# Substitutions in a minibinder against a DUF4258 protein

The target is a DUF4258 domain-containing protein from Bacillota, possibly just one domain of it.

Target sequence: MNMKEIKKVLMTGKGKIIIGTHTKQRLIKRGYSKGDIVAAIFNGEIVERQGAYKVAIAGRDKDSNPIVVIIAKQSQLLFKVVTVMPPIDHHRFRESV

The site combines a helical surface, including target L10, M11, G35, V38, A39 and F42, with loops carrying T12, G13, K62 and D63 and a neighbouring strand. We begin with a helical minibinder of 63 residues.

Starting binder: NLSAKEKFEAEYEDFDKVFKTKEALKEFKKMSDESIKRFLNNIVDDKELQEKLFKRIKKLVKQ

Backbone model:
């Protein structure tokens, strides 16, 4: 799983990037929007991997503030936004766990 | 209390901020009209908003 693959699923429309209900509540609580996630996918880079199917993308939100988006690959054409956080919390998602 | 019109306009502005960036335009310039429409259908629920954002993206790519 790499940035080109994630972008292609988003950009070709042949697959989906979904946000679960629990994650939607976290977005509202933390003040994040769908636009912030899309921005980070457009401008971000994978900075950490958690197994074969989950990555941390470090990018910038719609207002150019740093943001980290956690995305899990559910299938070839389906990715899920697991959570969104500011970069200071990213150090907790090291691959050792 | 936000009206339906106010919610529509807020979501439009939220995405417009993203779509006018250099990074987004680089990607949109590679895309067919069909791909842009599918992209919008994946991230926006409201069909009227999808159509407005599609027109906006087409204008942005022309620049």
């Amino acid at each position: 799983m790499n940035m080109k693959e994630i972008k292609k699923v988003l950009m070709t429309g042949k697959g989906k990037i979904i946000i679960g209900t629990h994650t939607k509540q976290r977005l509202i609580k933390r003040g994040y929007s769908k636009g912030d996630i899309v921005a980070a996918i457009f401008n971000g880079e994978i900075v950490e991997r958690q197994g074969a199917y989950k990555v941390a993308i470090a990018g910038r939100d719609k207002d150019s503030n740093p943001i980290v988006v956690i995305i899990a690959k559910q299938s070839q054409l389906l990715f899920k936004v697991v959570t969104v956080m500011p970069p200071i919390d990213h150090h907790r998602f090291r691959e050792s766990v | 209390n936000l009206s339906a019109k106010e919610k529509f306009e807020a979501e439009y502005e939220d995405f417009d901020k993203v779509f006018k960036t250099k990074e987004a335009l680089k990607e949109f310039k590679k895309m067919s009209d069909e791909s842009i429409k599918r992209f919008l259908n994946n991230i926006v629920d409201d069909k009227e908003l999808q159509e407005k954002l599609f027109k906006r993206i087409k204008k942005l790519v022309k620049q």

Every structure and every effect on binding here is computed rather than measured. Each step modifies the baseline, meaning the best design so far.

## D14Y and D45W

With D14Y and D45W, the binder is predicted to bind far less avidly, and we keep the starting design. Binder D14, in helix 1, makes a hydrogen bond to target S33 and a salt bridge to K62, while the binder's loop residue D45 only grazes target K34. The variant has no reliable pose. Lost charge or added bulk could be responsible, at either position.

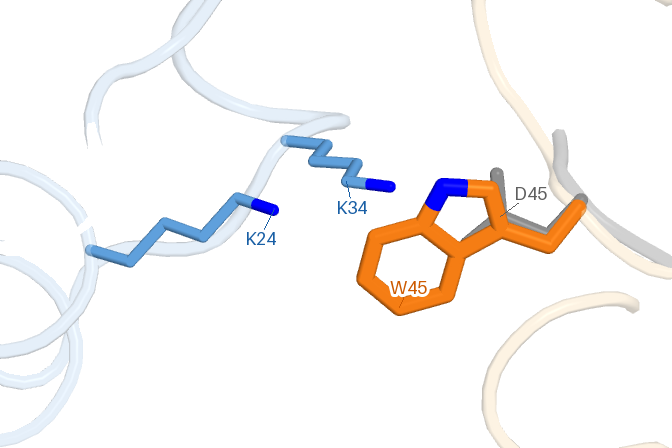
D45W, overlaid on the earlier pose, with the old side chain gray, the new one orange and target K24 and K34 blue. Throughout, dashed lines are the polar contacts of just the one model drawn; the text counts only contacts that most of the models share.

## F15W

The binder bearing F15W outperforms the baseline in predicted binding and replaces it. In helix 1, the phenylalanine lies against target K34 and G35; tryptophan keeps both and reaches V38. Glycine leaves room on a helix surface, which the larger ring plausibly fills. The gain comes even though binder N42 loses its hydrogen bond to the target G15 backbone and binder I43 eases away from target V38.

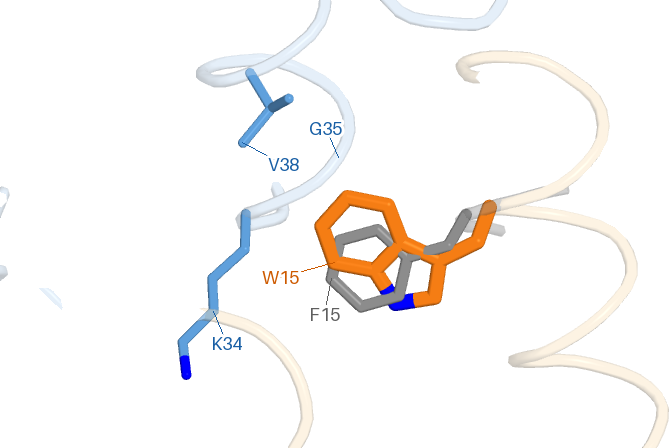
F15W beside target K34, G35 and V38.

## K17Y and M31L

The modelled interaction made by the K17Y and M31L variant loses much strength against the baseline, so neither is kept. In helix 1, tyrosine trades the lysine's salt bridge with target D63 for packing against K62 and a hydrogen bond to S64. Binder loop position 31 still meets target M11, but binder F39 leaves target F42. The salt bridge is a reasonable suspect, although the pair prevents a clean attribution.

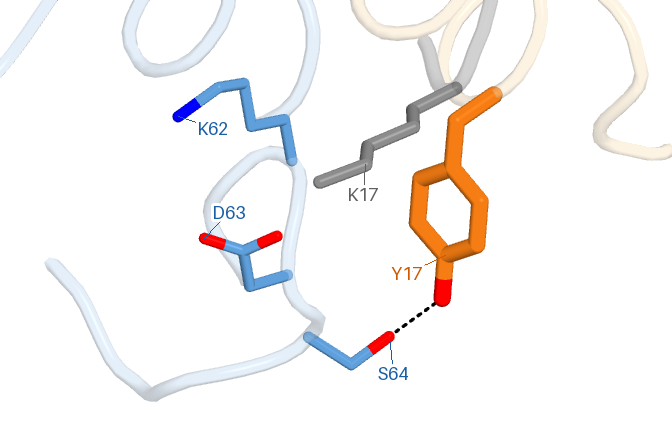
K17Y beside target K62, D63 and S64.

## F39L and I43V

The computed verdict on F39L with I43V is reduced binding, and the baseline stands. Both shrink side chains in helix 3. Binder position 39 keeps target L10 but exchanges F42 for M11, while binder position 43 remains at the edge of contact. The smaller pair probably fills this hydrophobic surface less well.

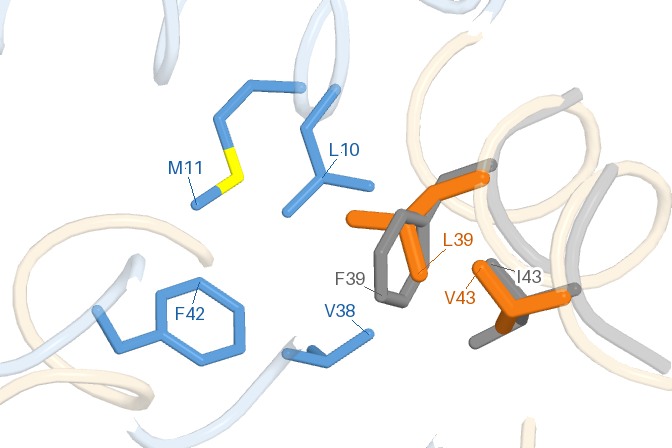
F39L and I43V with target L10, M11, V38 and F42.

## R38K

The R38K form of the binder is expected to grip the target about as tightly, and is not adopted. This helix 3 arginine donates a hydrogen bond to the target T12 backbone but sits near the positive target K14. Lysine only brushes target T12 and G13, so a lost bond and eased repulsion may cancel. Binder F39 also loses target F42, apparently a tolerable change.

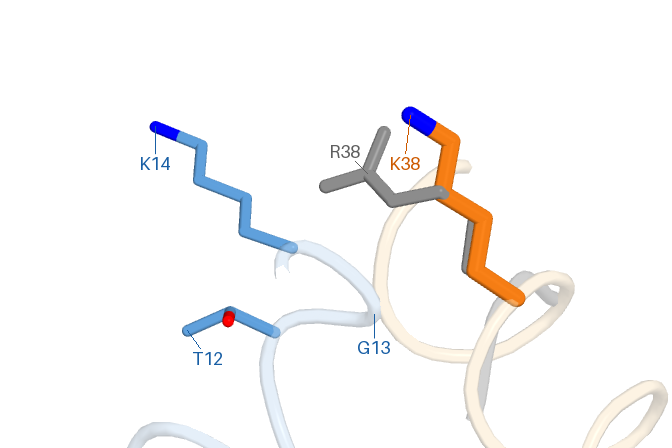
R38K near target T12, G13 and K14.

## K17P and R38S

As far as predicted binding goes, K17P with R38S is highly detrimental, and we discard it. The salt bridge to target D63 and the hydrogen bond to target T12 both disappear, and a new bridge from binder D14 to target K62 does not compensate. Proline, lacking a backbone NH, may also disturb helix 1.

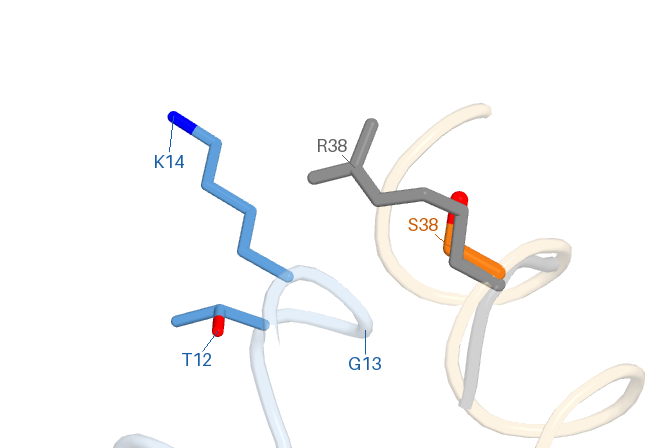
R38S near target T12, G13 and K14.

## R38K and N42Q

With R38K and N42Q, the binder may well bind more avidly, the prediction says, and this becomes the baseline. In helix 3, N42 only skims target G13 and G15, whereas glutamine hydrogen-bonds to the backbone of target L10 and I17. Binder K38 settles against target G13, and binder F39 gains target V38. Since R38K alone is neutral, N42Q appears decisive in this background, its extra methylene presumably bringing the amide within reach.

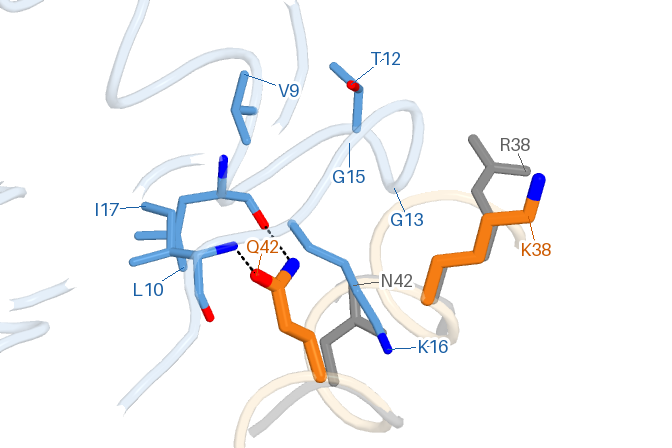
N42Q and R38K with target residues including L10, G13, G15 and I17.

## A24R and D45A

The binder bearing A24R and D45A falls far below the baseline in predicted binding and is dropped. Binder A24, in helix 2, rests against target F42, where a long, charged arginine would probably fit badly. The loop's D45 scarcely reaches target K34, but its removal could matter too, and the variant's placement is too uncertain to tell.

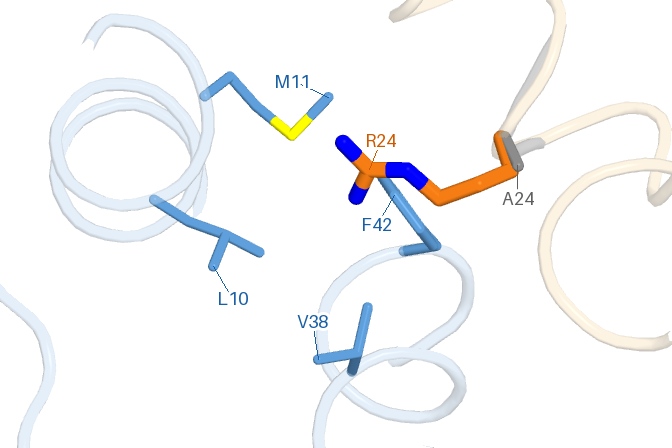
A24R, overlaid on the earlier pose, with target L10, M11, V38 and F42.

## Y12F

The interaction made by the Y12F variant roughly keeps the baseline's computed strength. Neither ring makes a lasting target contact from this helix 1 position, so the hydroxyl seems dispensable. The tyrosine stays.

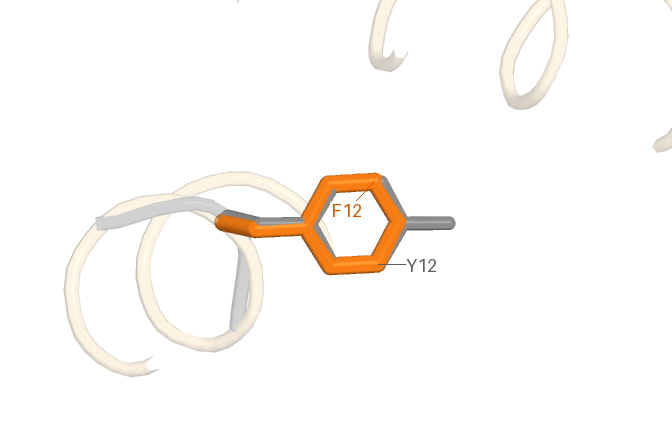
Y12F, with no target residue near enough to draw.

## R56Q

The verdict on R56Q is reduced predicted binding, so arginine is retained. Neither residue engages the target steadily from helix 4, yet binder K38 loses its packing against target G13. The effect may be indirect; contacts at position 56 do not explain it.

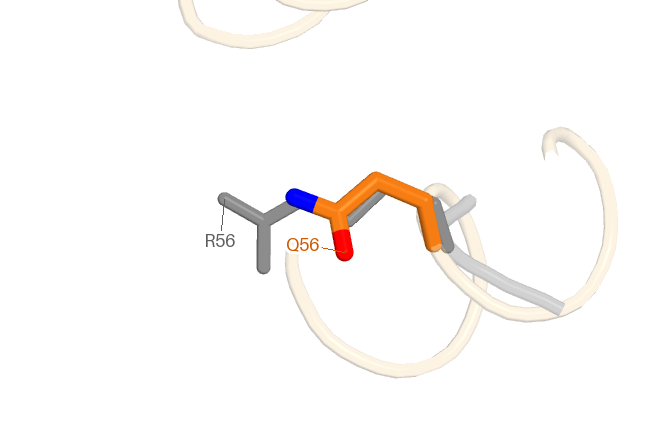
R56Q, with no target residue near enough to draw.

## F28I and I43E

The F28I and I43E form is modelled as gripping far less tightly, with no dependable pose, and is set aside. Binder F28, in helix 2, covers target M11, while binder I43 lies loosely by target L10, K34 and V38. Removing the ring and putting a carboxylate in largely nonpolar surroundings could each damage the interface or the binder's own core.

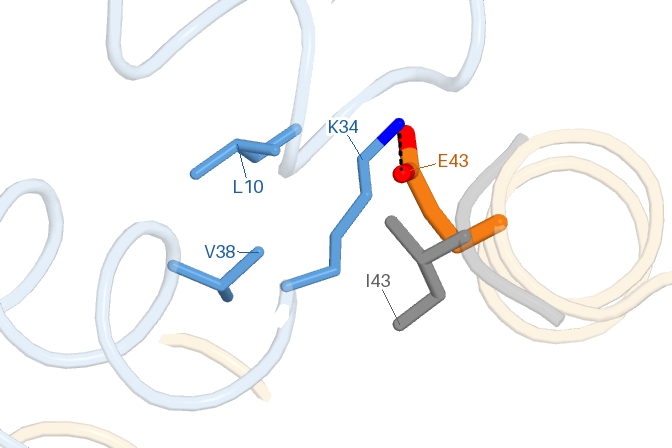
I43E with target L10, K34 and V38.

## V18K

For computed binding, V18K is severely detrimental, so valine stays. From helix 1 it nestles among target G35, A39, F42 and K62. The lysine variant cannot be placed confidently. This snug, mostly hydrophobic spot probably cannot accommodate a long cation, especially beside target K62.

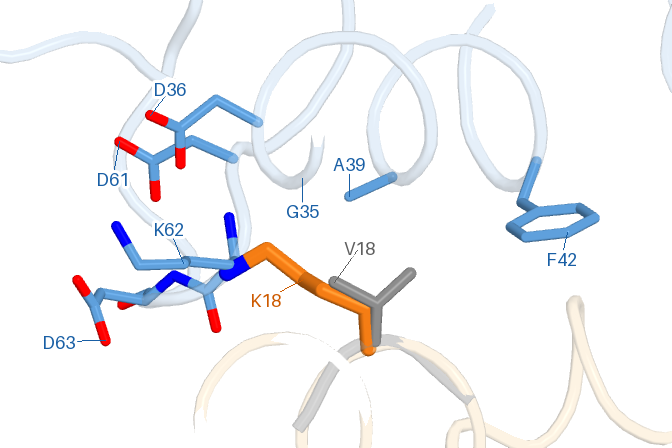
V18K, overlaid on the earlier pose, with target residues including G35, A39, F42 and K62.

## E27I

With E27I, the binder is expected to bind less avidly, and the baseline holds. The helix 2 glutamate pairs with target K7 and leans on F42. Isoleucine touches target K7, M11 and F42 but cannot form the salt bridge. Binder F28 also loses target M11, and binder Q42 its bond to target L10, so the new packing seems not to repay what it displaces.

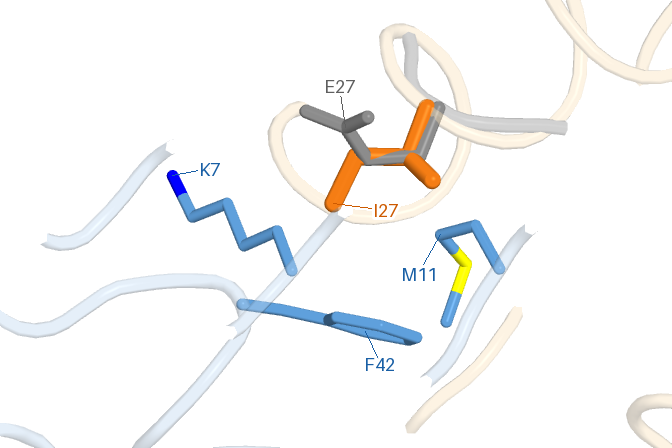
E27I with target K7, M11 and F42.

## D14F and E23L

The binder bearing D14F and E23L greatly underperforms the baseline in the prediction and is not kept. In the baseline, binder D14 lies against target K62, and binder E23, in helix 2, against target F42 and N43. The variant gives no trustworthy pose. These positions may prefer polar side chains, but neither is tested alone.

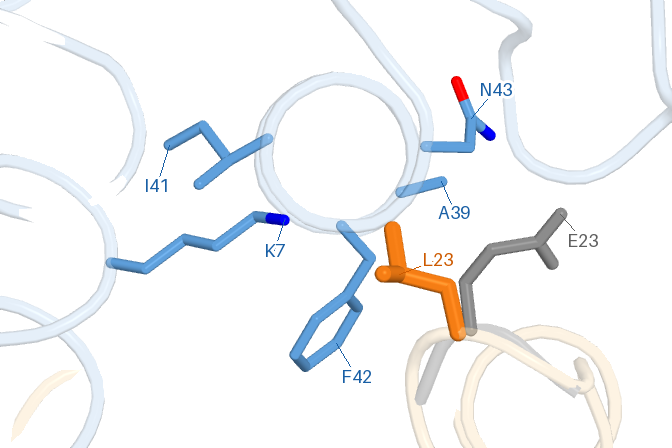
E23L, overlaid on the earlier pose, with target residues including K7, F42 and N43.

## A10K and M31A

The interaction made by the A10K and M31A variant gains predicted strength over the baseline, and both are carried forward. Position 10, in helix 1, has no persistent target contact before or after, and alanine at loop position 31 gives up most of the contact with target M11. The contacts do not account for the gain, and neither substitution can claim it alone.

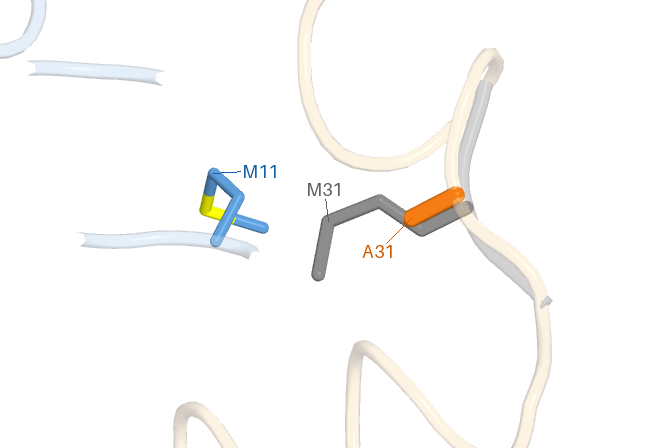
M31A beside target M11.

## F28Y and I43M

The computed verdict on F28Y with I43M is greatly reduced binding, so both are rejected. Tyrosine preserves the contacts with target M11 and F42, and methionine now presses against target K34 and V38. Binder K17 gains target K62, and binder S35 packs against and hydrogen-bonds to target T12. However, binder F39 loses target F42, and binder Q42 its bond to target L10. The pair may shift helix 3 into a poorer fit despite the added contacts.

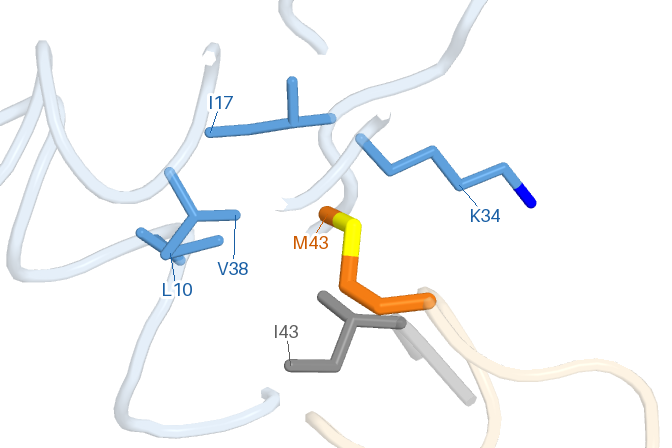
I43M with target L10, I17, K34 and V38.

## S35V

The S35V form is predicted to grip the target less tightly, and serine remains. This helix 3 serine lightly touches target M11 and T12. Valine sits more firmly on target M11, but binder K38 loses target G13, perhaps because the branched side chain nudges the helix away from that loop.

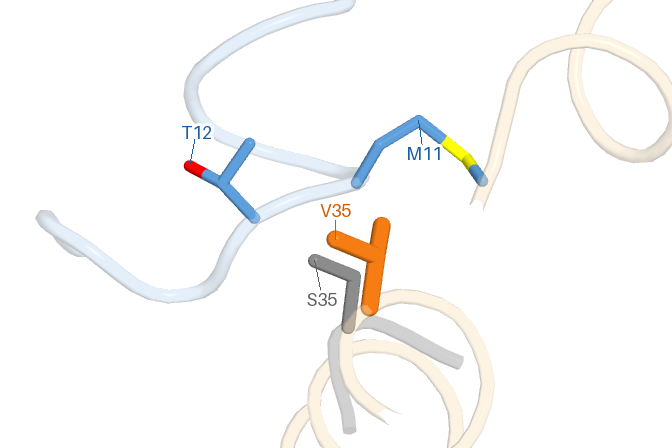
S35V beside target M11 and T12.

## A10K, F15W, M31A, R38K and N42Q together

The best design carries these five substitutions. Its predicted binding is far better than the starting binder's, and its interface is modelled with confidence.

Final binder: NLSAKEKFEKEYEDWDKVFKTKEALKEFKKASDESIKKFLNQIVDDKELQEKLFKRIKKLVKQ

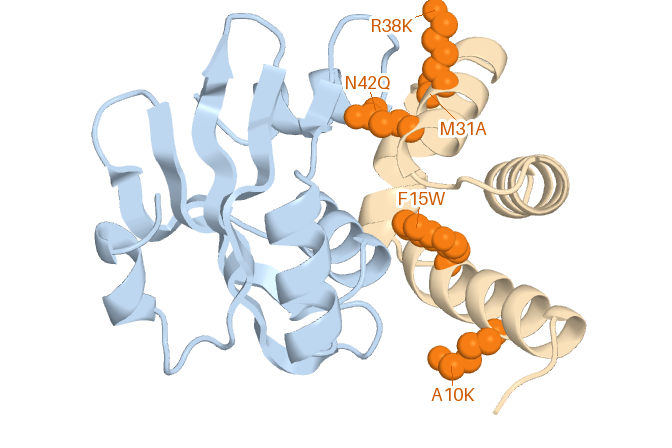
The final complex, with the target pale blue, the binder pale orange and the substituted side chains as orange spheres.

The predictions favor a hydrophobic centre: a large aromatic at binder position 15 over target K34, G35 and V38, compact nonpolar residues at binder 18 and 24 against target F42, and phenylalanines at binder 28 and 39 over target M11 and F42. Around it, they favor glutamine at binder 42 to reach the target L10 and I17 backbone, lysine at binder 17 to pair with target D63, and lysine at binder 38 against target G13.

In the binder, they argue against lysine at 18, branched hydrophobic residues in place of E27 or S35, and glutamine in place of R56. From paired substitutions only, they also favor keeping I43 and the acidic D14, E23 and D45, and avoiding proline at 17 or arginine at 24.